# Designing a minibinder against an AraC/XylS-type helix-turn-helix protein

The target is an HTH araC/xylS-type domain-containing protein from Paenibacillus flagellatus.

Target sequence: MHLLVQELRPSAHRPSVADVFEAVKTHLEQEFAQDVKVRDLADKFAISATYLRRLFLQRLGMTPKHYLQQVRNEHACRYLTYTGMSMKDVARACGYADEFHFSKAFRRMNGRSPSDYRLHASAARSERMITAPTSGGPA

Starting binder sequence: SLLDGIREYLGMDLSEGGVAEKSDKIDDWFDDNGIEPTEEQYAVMEQMDQVYMKMKKEMKAAEAAGDKKKMKKIEKKYGKKFKKLLKKFLKLLQ

Predicted structure:
Amino acid sequence: MHLLVQELRPSAHRPSVADVFEAVKTHLEQEFAQDVKVRDLADKFAISATYLRRLFLQRLGMTPKHYLQQVRNEHACRYLTYTGMSMKDVARACGYADEFHFSKAFRRMNGRSPSDYRLHASAARSERMITAPTSGGPA
Amino acid sequence: SLLDGIREYLGMDLSEGGVAEKSDKIDDWFDDNGIEPTEEQYAVMEQMDQVYMKMKKEMKAAEAAGDKKKMKKIEKKYGKKFKKLLKKFLKLLQ
Repeated sequence: MHLLVQELRPSAHRPSVADVFEAVKTHLEQEFAQDVKVRDLADKFAISATYLRRLFLQRLGMTPKHYLQQVRNEHACRYLTYTGMSMKDVARACGYADEFHFSKAFRRMNGRSPSDYRLHASAARSERMITAPTSGGPA
Repeated sequence: SLLDGIREYLGMDLSEGGVAEKSDKIDDWFDDNGIEPTEEQYAVMEQMDQVYMKMKKEMKAAEAAGDKKKMKKIEKKYGKKFKKLLKKFLKLLQ
């Protein structure tokens, strides 16, 4: 069952399995804020959803959905740490349907609420600035 | 949350959208539970995906032609095939 795609691949200038994987991965990294569904992703690249799932597990050790969640979470953590964006705006910027879905996903990924995360990150920044000479207080 | 979300088949929507939704629920179930499908489960999942892909292709062509009768025939044909495969898959989860 494996390698059939590689054996059927036309010669010269056709995407390899590695090329398809990288294209899908890059798409998730660039379009994480959009409404991304695995079946739509598979359709876009003309592969089955099951093949896509297995490809990601083989190459990355996680499913496409899990990778998307990881990308979104990394962006959310940065927004919470370095901006004053509302939870509604963070949720939208990271591709969540609303603040509720964002909060649930964030707790699952990080073990604390977005508000608690922000408060802790803000306190850590203030402590660093207090213990070393700096240009000003916390942002 | 196991089979219960999938067992809502009494309201079975075997349209292209309904088939896609059920396939998504199966993927979500494995992801949410941290479980990898077995090779036998993967084989049936691939068969269900192939039914969906063929249905989508034929439905797109019928929709472009404005042939509502053909669209209904396509739904009935592939919905029946998908239902058979879904039943097989549910047995593999037990």

All structures and binding outcomes described here come from computational prediction, and none has been measured.

## Design 1: Asp49→Leu

Asp49→Leu, in the binder's third helix, is predicted to be strongly deleterious. The aspartate rests against target Ser48 and hydrogen-bonds to the backbone and side chain of target Thr50. With leucine, the binder cannot be placed reliably. Leucine is similar in size but cannot accept hydrogen bonds, which suggests that this site needs a polar partner. The starting design stays.

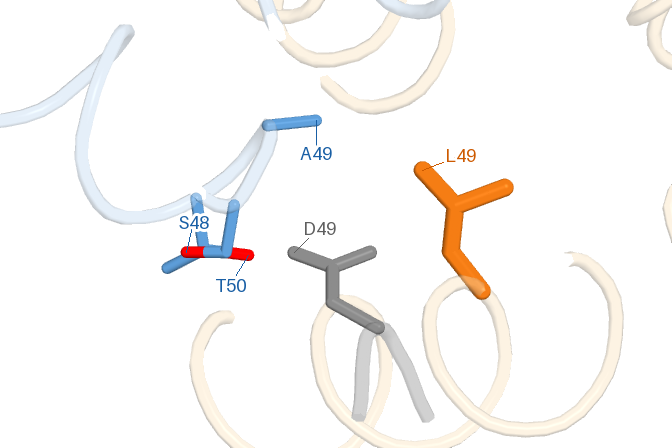
Asp49→Leu, laid onto the earlier pose near target Ser48, Ala49 and Thr50, with the old side chain gray, the new one orange and target residues blue. In every panel, a dashed line is a polar contact in that particular model; only those that persist from model to model count as bonds in the text.

## Design 2: Tyr52→Arg

With Tyr52→Arg in the third helix, the binder is predicted to bind more tightly. Tyrosine lies against target Arg39 and hydrogen-bonds to target Asp43. Arginine keeps the packing and forms a salt bridge with Asp43, while binder Lys56 loses its own packing against that residue. The new charge pair plausibly outweighs the cost of sitting near the positive Arg39. This becomes the best design so far.

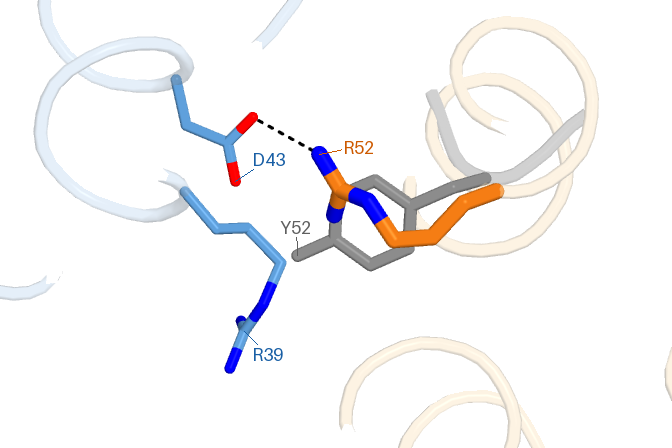
Tyr52→Arg beside target Arg39 and Asp43.

## Design 3: Glu39→Arg, Tyr42→Asn, Lys56→Leu

Together, Glu39→Arg, Tyr42→Asn and Lys56→Leu are predicted to weaken binding greatly. All lie in the third helix, where Glu39 pairs with target Arg54, Tyr42 covers target Thr50, Arg53 and Arg54, and Lys56 pairs with target Asp43. No dependable complex emerges. Charge reversal and the loss of a broad ring are both possible causes, and none of the changes is kept.

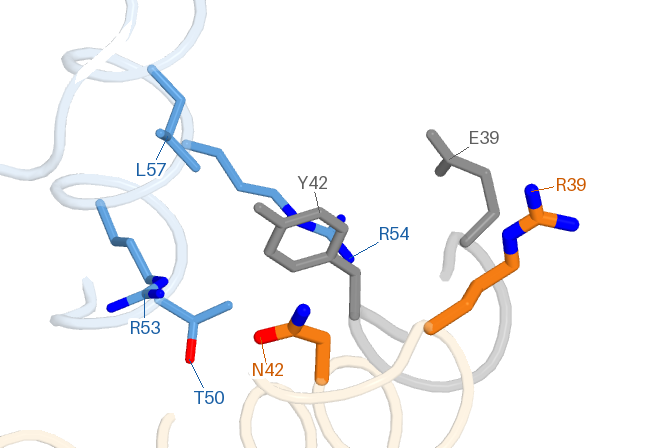
Tyr42→Asn and Glu39→Arg with target Thr50, Arg53, Arg54 and Leu57.

## Design 4: Gly17→Lys, Lys22→Ile, Ala64→Lys

The combination of Gly17→Lys, Lys22→Ile and Ala64→Lys is predicted to be beneficial. Positions 17 and 22 are in the second helix and 64 is in the third. None touches the target consistently before or after, so contacts do not explain the gain. Replacing a flexible glycine might steady the helix, but no single change can be credited. All three join Arg52 in the best design so far.

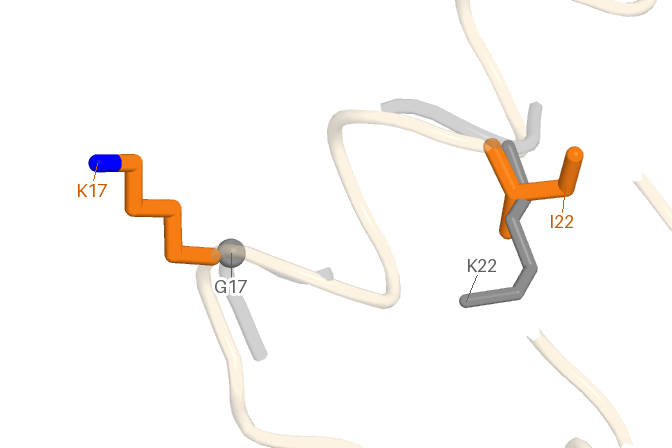
Gly17→Lys and Lys22→Ile, with no target residue near enough to be drawn.

## Design 5: Phe30→Met, Asp31→Thr, Asp32→Gln

Changing the second helix with Phe30→Met, Asp31→Thr and Asp32→Gln is predicted to be deleterious. Asp31 forms a salt bridge with target Arg53, hydrogen-bonds to target Thr63, makes a backbone hydrogen bond with target His66, and rests against Thr63 and Lys65. Threonine retains only the Lys65 packing, and Gln32 gives up the salt bridge to that lysine.

Met30 sits more closely against target Arg53 than phenylalanine does, and packing shifts elsewhere. This apparently cannot make up for removing acids from a basic patch, and the changes are dropped.

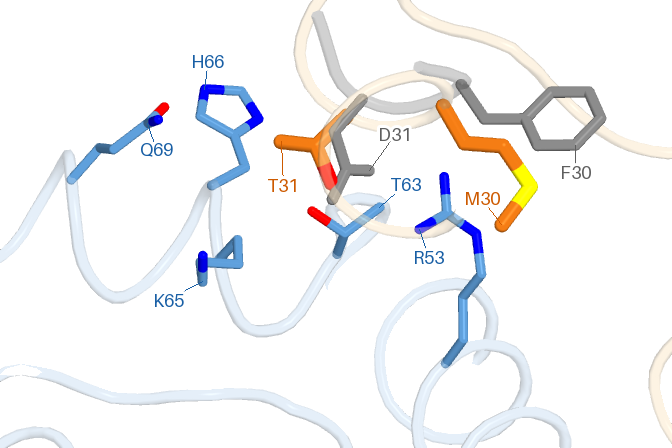
Asp31→Thr and Phe30→Met near target Arg53, Thr63, Lys65 and His66.

## Design 6: Ile35→Arg

Ile35→Arg, in the loop between the second and third helices, is predicted to be neutral. Either side chain only grazes target Arg53, although binder Met45 gains packing against target Thr50. The position seems too peripheral for the added charge to matter. Ile35 stays.

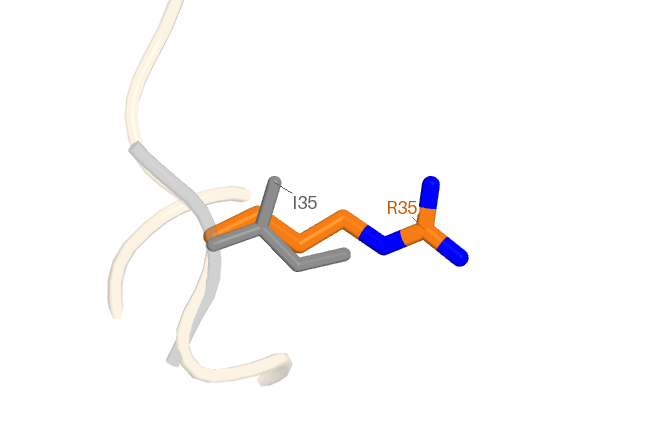
Ile35→Arg, with no target residue within drawing range.

## Design 7: Glu39→Asp, Tyr42→Glu, Glu46→Thr

A binder carrying Glu39→Asp, Tyr42→Glu and Glu46→Thr is predicted to bind far more weakly. These residues follow one face of the third helix, meeting target Arg54, the surface around Thr50 and, through a hydrogen bond from Glu46, Ser48. The variant's placement is uncertain. An acid at 42 might seem suited to the nearby arginines, but it does not rescue this set of smaller side chains, which is discarded.

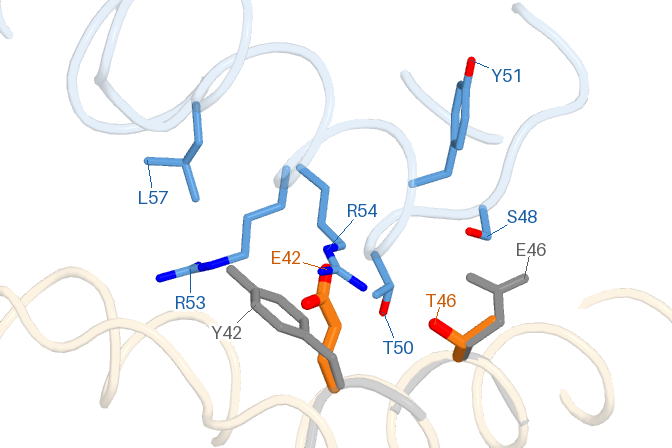
Tyr42→Glu and Glu46→Thr, laid onto the earlier pose near target Ser48, Thr50, Arg53 and Arg54.

## Design 8: Glu46→Lys

On its own, Glu46→Lys is predicted to be strongly deleterious. Glutamate accepts a hydrogen bond from target Ser48, whereas lysine loses it and merely brushes target Thr50. Lysine cannot act as an acceptor and brings positive charge toward an arginine-rich helix, and either could explain the loss. Glu46 is retained.

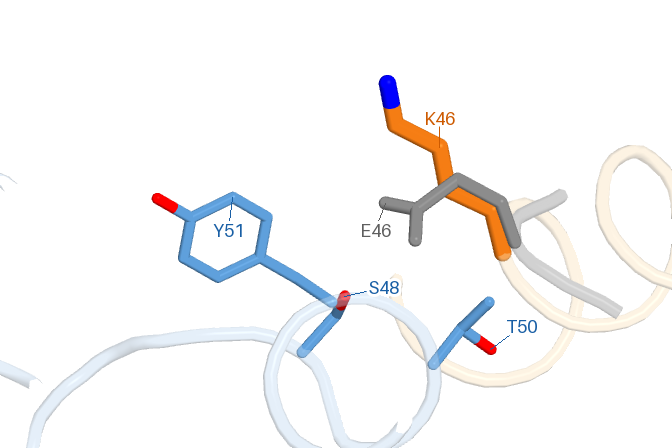
Glu46→Lys beside target Ser48, Thr50 and Tyr51.

## Design 9: Ala20→Glu, Phe30→Trp, Tyr42→Trp

Much weaker binding is predicted for Ala20→Glu, Phe30→Trp and Tyr42→Trp. In the second helix, Glu20 turns a glancing contact with target Arg39 into a salt bridge and a backbone hydrogen bond, and Trp30 settles against target Arg53. Trp42 keeps the tyrosine's contacts and also reaches target Leu57.

Other contacts are gained too, but binder Asp31 loses its packing with target Thr63, and binder Asp32 its salt bridge with target Lys65. The bulky rings may disturb the fit, though the contacts alone do not account for so large a drop. The best design so far stands.

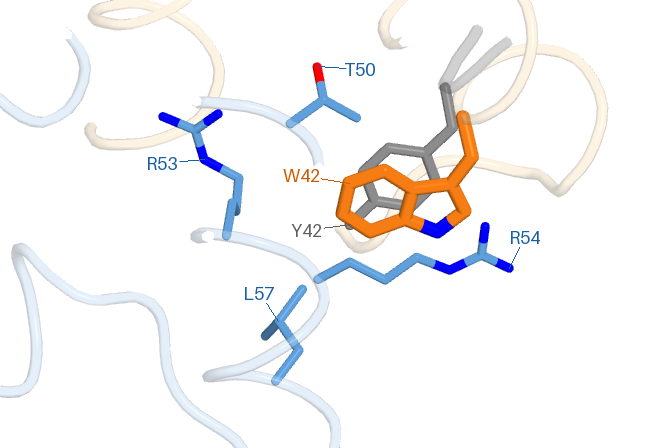
Tyr42→Trp against target Thr50, Arg53, Arg54 and Leu57.

## Design 10: Asp32→Asn

The prediction for Asp32→Asn is neutral. The salt bridge with target Lys65 fades to a light touch, and binder Tyr42 loses its packing with target Arg53. Binder Asp28 also pairs with Lys65, which may make the charge at 32 dispensable. This hints that design 5 suffers more from its other changes. Asp32 stays.

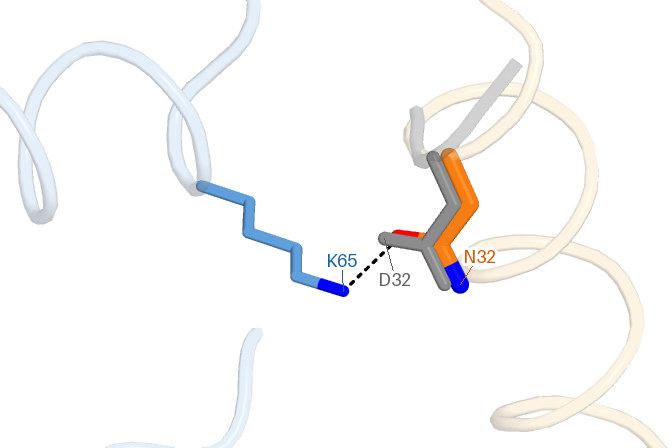
Asp32→Asn beside target Lys65.

## Design 11: Glu36→Tyr, Tyr42→Gln, Arg52→Tyr

Glu36→Tyr, Tyr42→Gln and Arg52→Tyr are jointly predicted to be very deleterious. In the loop, Tyr36 makes fuller contact with target Leu57. Gln42, however, only skims target Thr50 and leaves Arg53 and Arg54, and binder Glu39 loses its salt bridge to Arg54. Tyr52 still lies against target Arg39 but does not pair with Asp43. The added loop contact apparently cannot offset these losses, and nothing is carried forward.

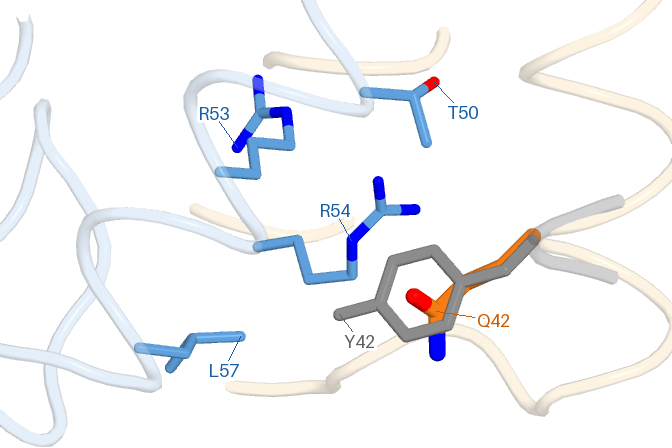
Tyr42→Gln near target Thr50, Arg53, Arg54 and Leu57.

## Design 12: Phe30→Tyr, Gly34→Asn, Arg52→Tyr

With Phe30→Tyr, Gly34→Asn and Arg52→Tyr, predicted binding is essentially unchanged. Position 30 stays at the fringe of target Arg53, and Asn34 in the loop just reaches target His66. Tyr52 again keeps the target Arg39 packing without the Asp43 salt bridge.

Arginine's advantage may depend on context, or the other changes may compensate. Either way, Tyr52 alone is unlikely to explain design 11, which points toward the changes at 42 or 36. The best design so far keeps Arg52.

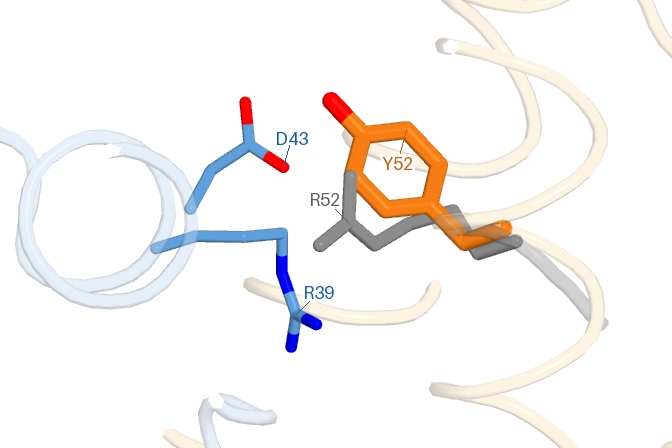
Arg52→Tyr beside target Arg39 and Asp43.

## Design 13: Asp31→Asn, Glu46→Lys, Lys56→Leu

The set Asp31→Asn, Glu46→Lys and Lys56→Leu is predicted to bind much more weakly. It removes the charges that pair with target Arg53 and Asp43, along with the acceptor for target Ser48, and yields no trustworthy binding arrangement. Glu46→Lys is very costly alone in design 8, so little can be learned about the other two. All are set aside.

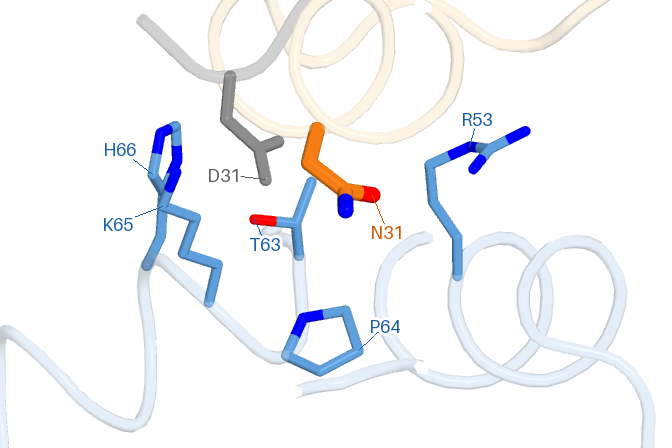
Asp31→Asn near target Arg53, Thr63, Lys65 and His66.

## Design 14: Ser23→Leu, Glu36→Thr, Glu39→Asp

Combining Ser23→Leu, Glu36→Thr and Glu39→Asp is predicted to be strongly deleterious. Leu23, in the second helix, gains packing against target Arg39, and binder Asp39 preserves the salt bridge with target Arg54. Thr36 loses a faint contact with target Leu57, and binder Tyr42 comes away from target Arg53. That last loss is tolerated in design 10, so the contacts leave this result unexplained. The changes are not kept.

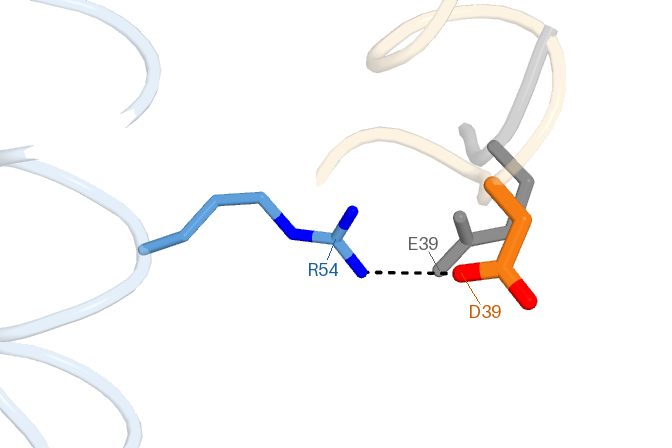
Glu39→Asp beside target Arg54.

## Design 15: Lys56→His

Lys56→His makes little predicted difference. The shorter, mostly uncharged histidine trades the salt bridge with target Asp43 for a marginal contact, while binder Asp31 gains packing against target His66. Binder Arg52 also pairs with Asp43, which probably reduces the need for a charge at 56. Lys56 remains.

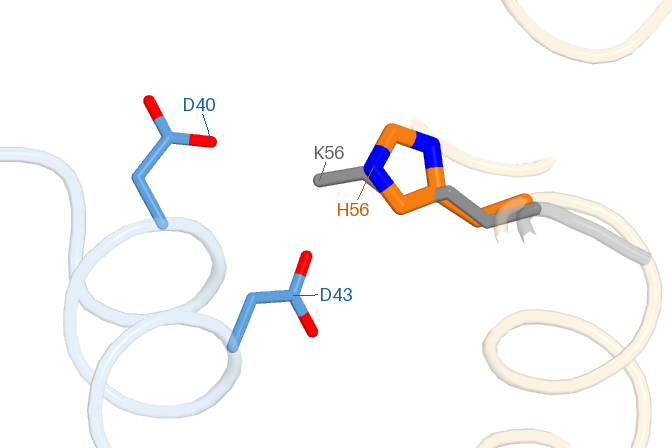
Lys56→His near target Asp40 and Asp43.

## Design 16: Asp28→Glu, Glu36→Leu, Met53→Gly

A large loss of binding is predicted for Asp28→Glu, Glu36→Leu and Met53→Gly. Asp28 pairs with target Lys65, Glu36 grazes target Leu57, and Met53 nestles against target Ile47 and Ser48. The variant has no well-defined position on the target. Glycine removes the methionine's packing and can loosen a helix, making it a plausible but unproven cause. The set is discarded.

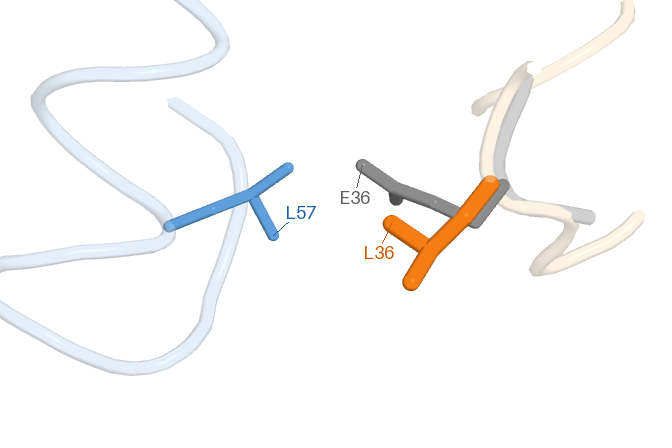
Glu36→Leu, laid onto the earlier pose beside target Leu57.

## Design 17: Pro37→Glu, Tyr42→Glu, Asp49→His

Pro37→Glu, Tyr42→Glu and Asp49→His are predicted to be highly deleterious together. The loop proline only skims target Arg53, but Tyr42 and Asp49 both engage target Thr50, through packing and hydrogen bonds respectively. With all three replaced, the modelled complex is unreliable. This fits the earlier losses involving 42 and 49 without separating them, and the best design so far is unchanged.

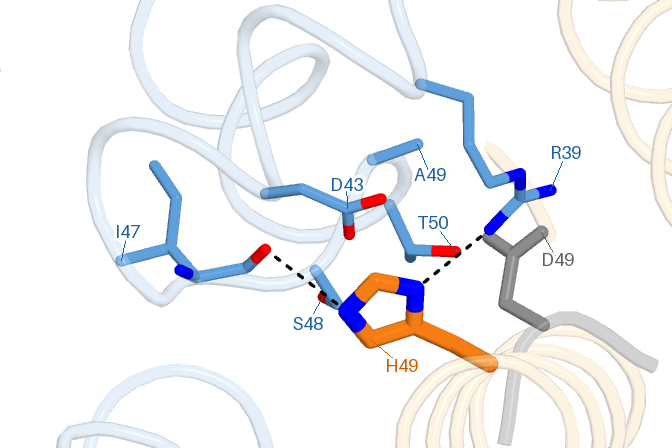
Asp49→His near target Ile47, Ser48, Ala49 and Thr50.

## Design 18: Ile35→Val, Glu39→Gln, Asp49→Arg

The binder with Ile35→Val, Glu39→Gln and Asp49→Arg is predicted to bind far more weakly. Valine shortens a peripheral loop residue, glutamine removes the charge facing target Arg54, and arginine puts a long donor where aspartate accepts hydrogen bonds from target Thr50. No convincing docking results. Given design 1, losing Asp49 could be enough by itself. None of the changes is adopted.

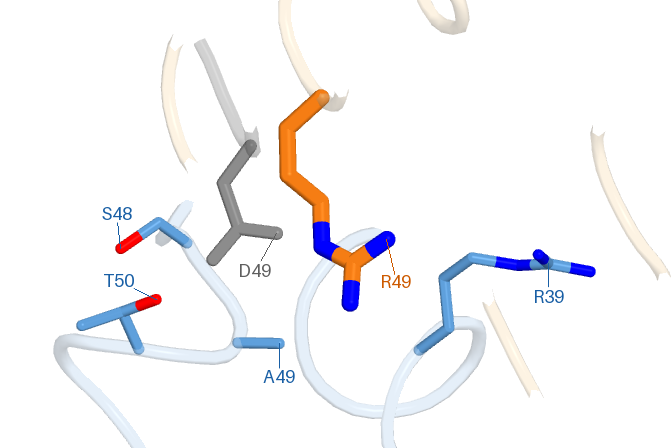
Asp49→Arg near target Arg39, Ser48, Ala49 and Thr50.

## Design 19: Asp24→Gly, Glu46→Asp, Met53→Thr

Taken together, Asp24→Gly, Glu46→Asp and Met53→Thr are predicted to be strongly deleterious. Gly24 gives up the second helix's salt bridge with target Arg39. Thr53 leaves target Ile47 and Ser48 and only brushes Asp43. Asp46 still hydrogen-bonds to target Ser48 and now also to Thr50, while binder Asp49 loses its bonds to Thr50. The two acids may compete for that residue, although the other losses could matter as much. The changes are dropped.

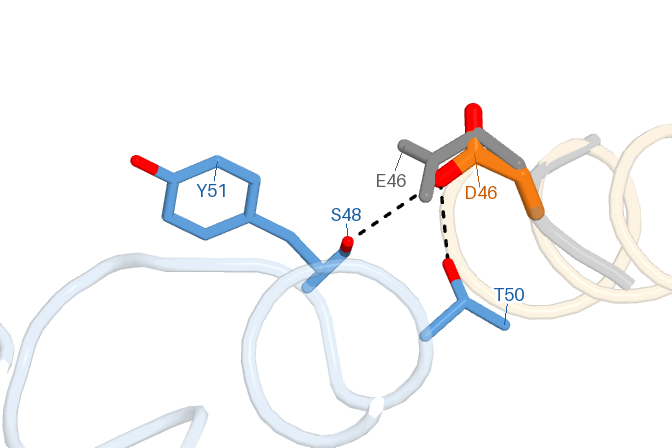
Glu46→Asp beside target Ser48, Thr50 and Tyr51.

## The best design

Design 4 is the best overall, carrying Gly17→Lys, Lys22→Ile, Tyr52→Arg and Ala64→Lys. It is predicted to bind far more tightly than the starting design, with a confidently modelled interface.

Final binder sequence: SLLDGIREYLGMDLSEKGVAEISDKIDDWFDDNGIEPTEEQYAVMEQMDQVRMKMKKEMKAAEKAGDKKKMKKIEKKYGKKFKKLLKKFLKLLQ

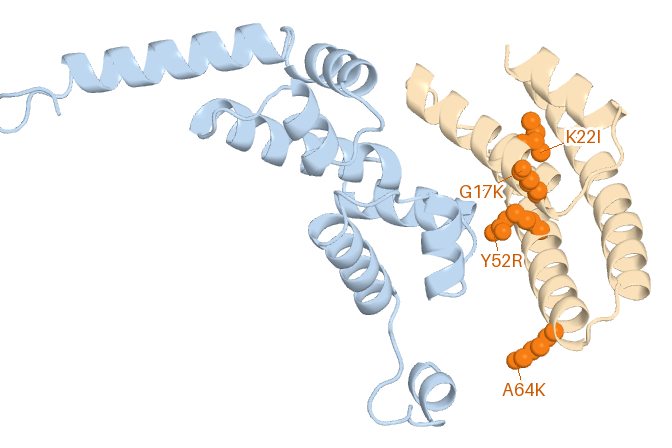
The final complex, with the target pale blue, the binder pale orange and side chains that differ from the start as orange spheres.

## What this target wants from a binder

The predictions favor acidic hydrogen-bond acceptors facing target Ser48 and Thr50. Binder Glu46 and Asp49 have the clearest support, since lysine at 46 or leucine at 49 is each very costly alone. They also favor tyrosine at 42, across target Thr50, Arg53 and Arg54, and methionine at 53, against target Ile47 and Ser48, although these positions are only changed alongside others.

Around this core, the favored design matches charges. Binder Asp24 meets target Arg39, Asp28 meets target Lys65, Asp31 meets target Arg53 while hydrogen-bonding to Thr63, and Glu39 meets target Arg54. Arginine at 52 suits target Asp43, though tyrosine is tolerated in one combination. Binder Asp32 and Lys56, which share their partners with other residues, can each lose their salt bridge at little predicted cost. Changes away from the interface can also help, as the set at 17, 22 and 64 does.

The predictions argue against positive or hydrophobic replacements for the acids facing target Ser48 and Thr50, and against combinations that shrink binder positions 42 or 53 or strip the acid from 31. They also caution against adding bulk just to gain contacts, since a larger contact surface can still come with much weaker predicted binding.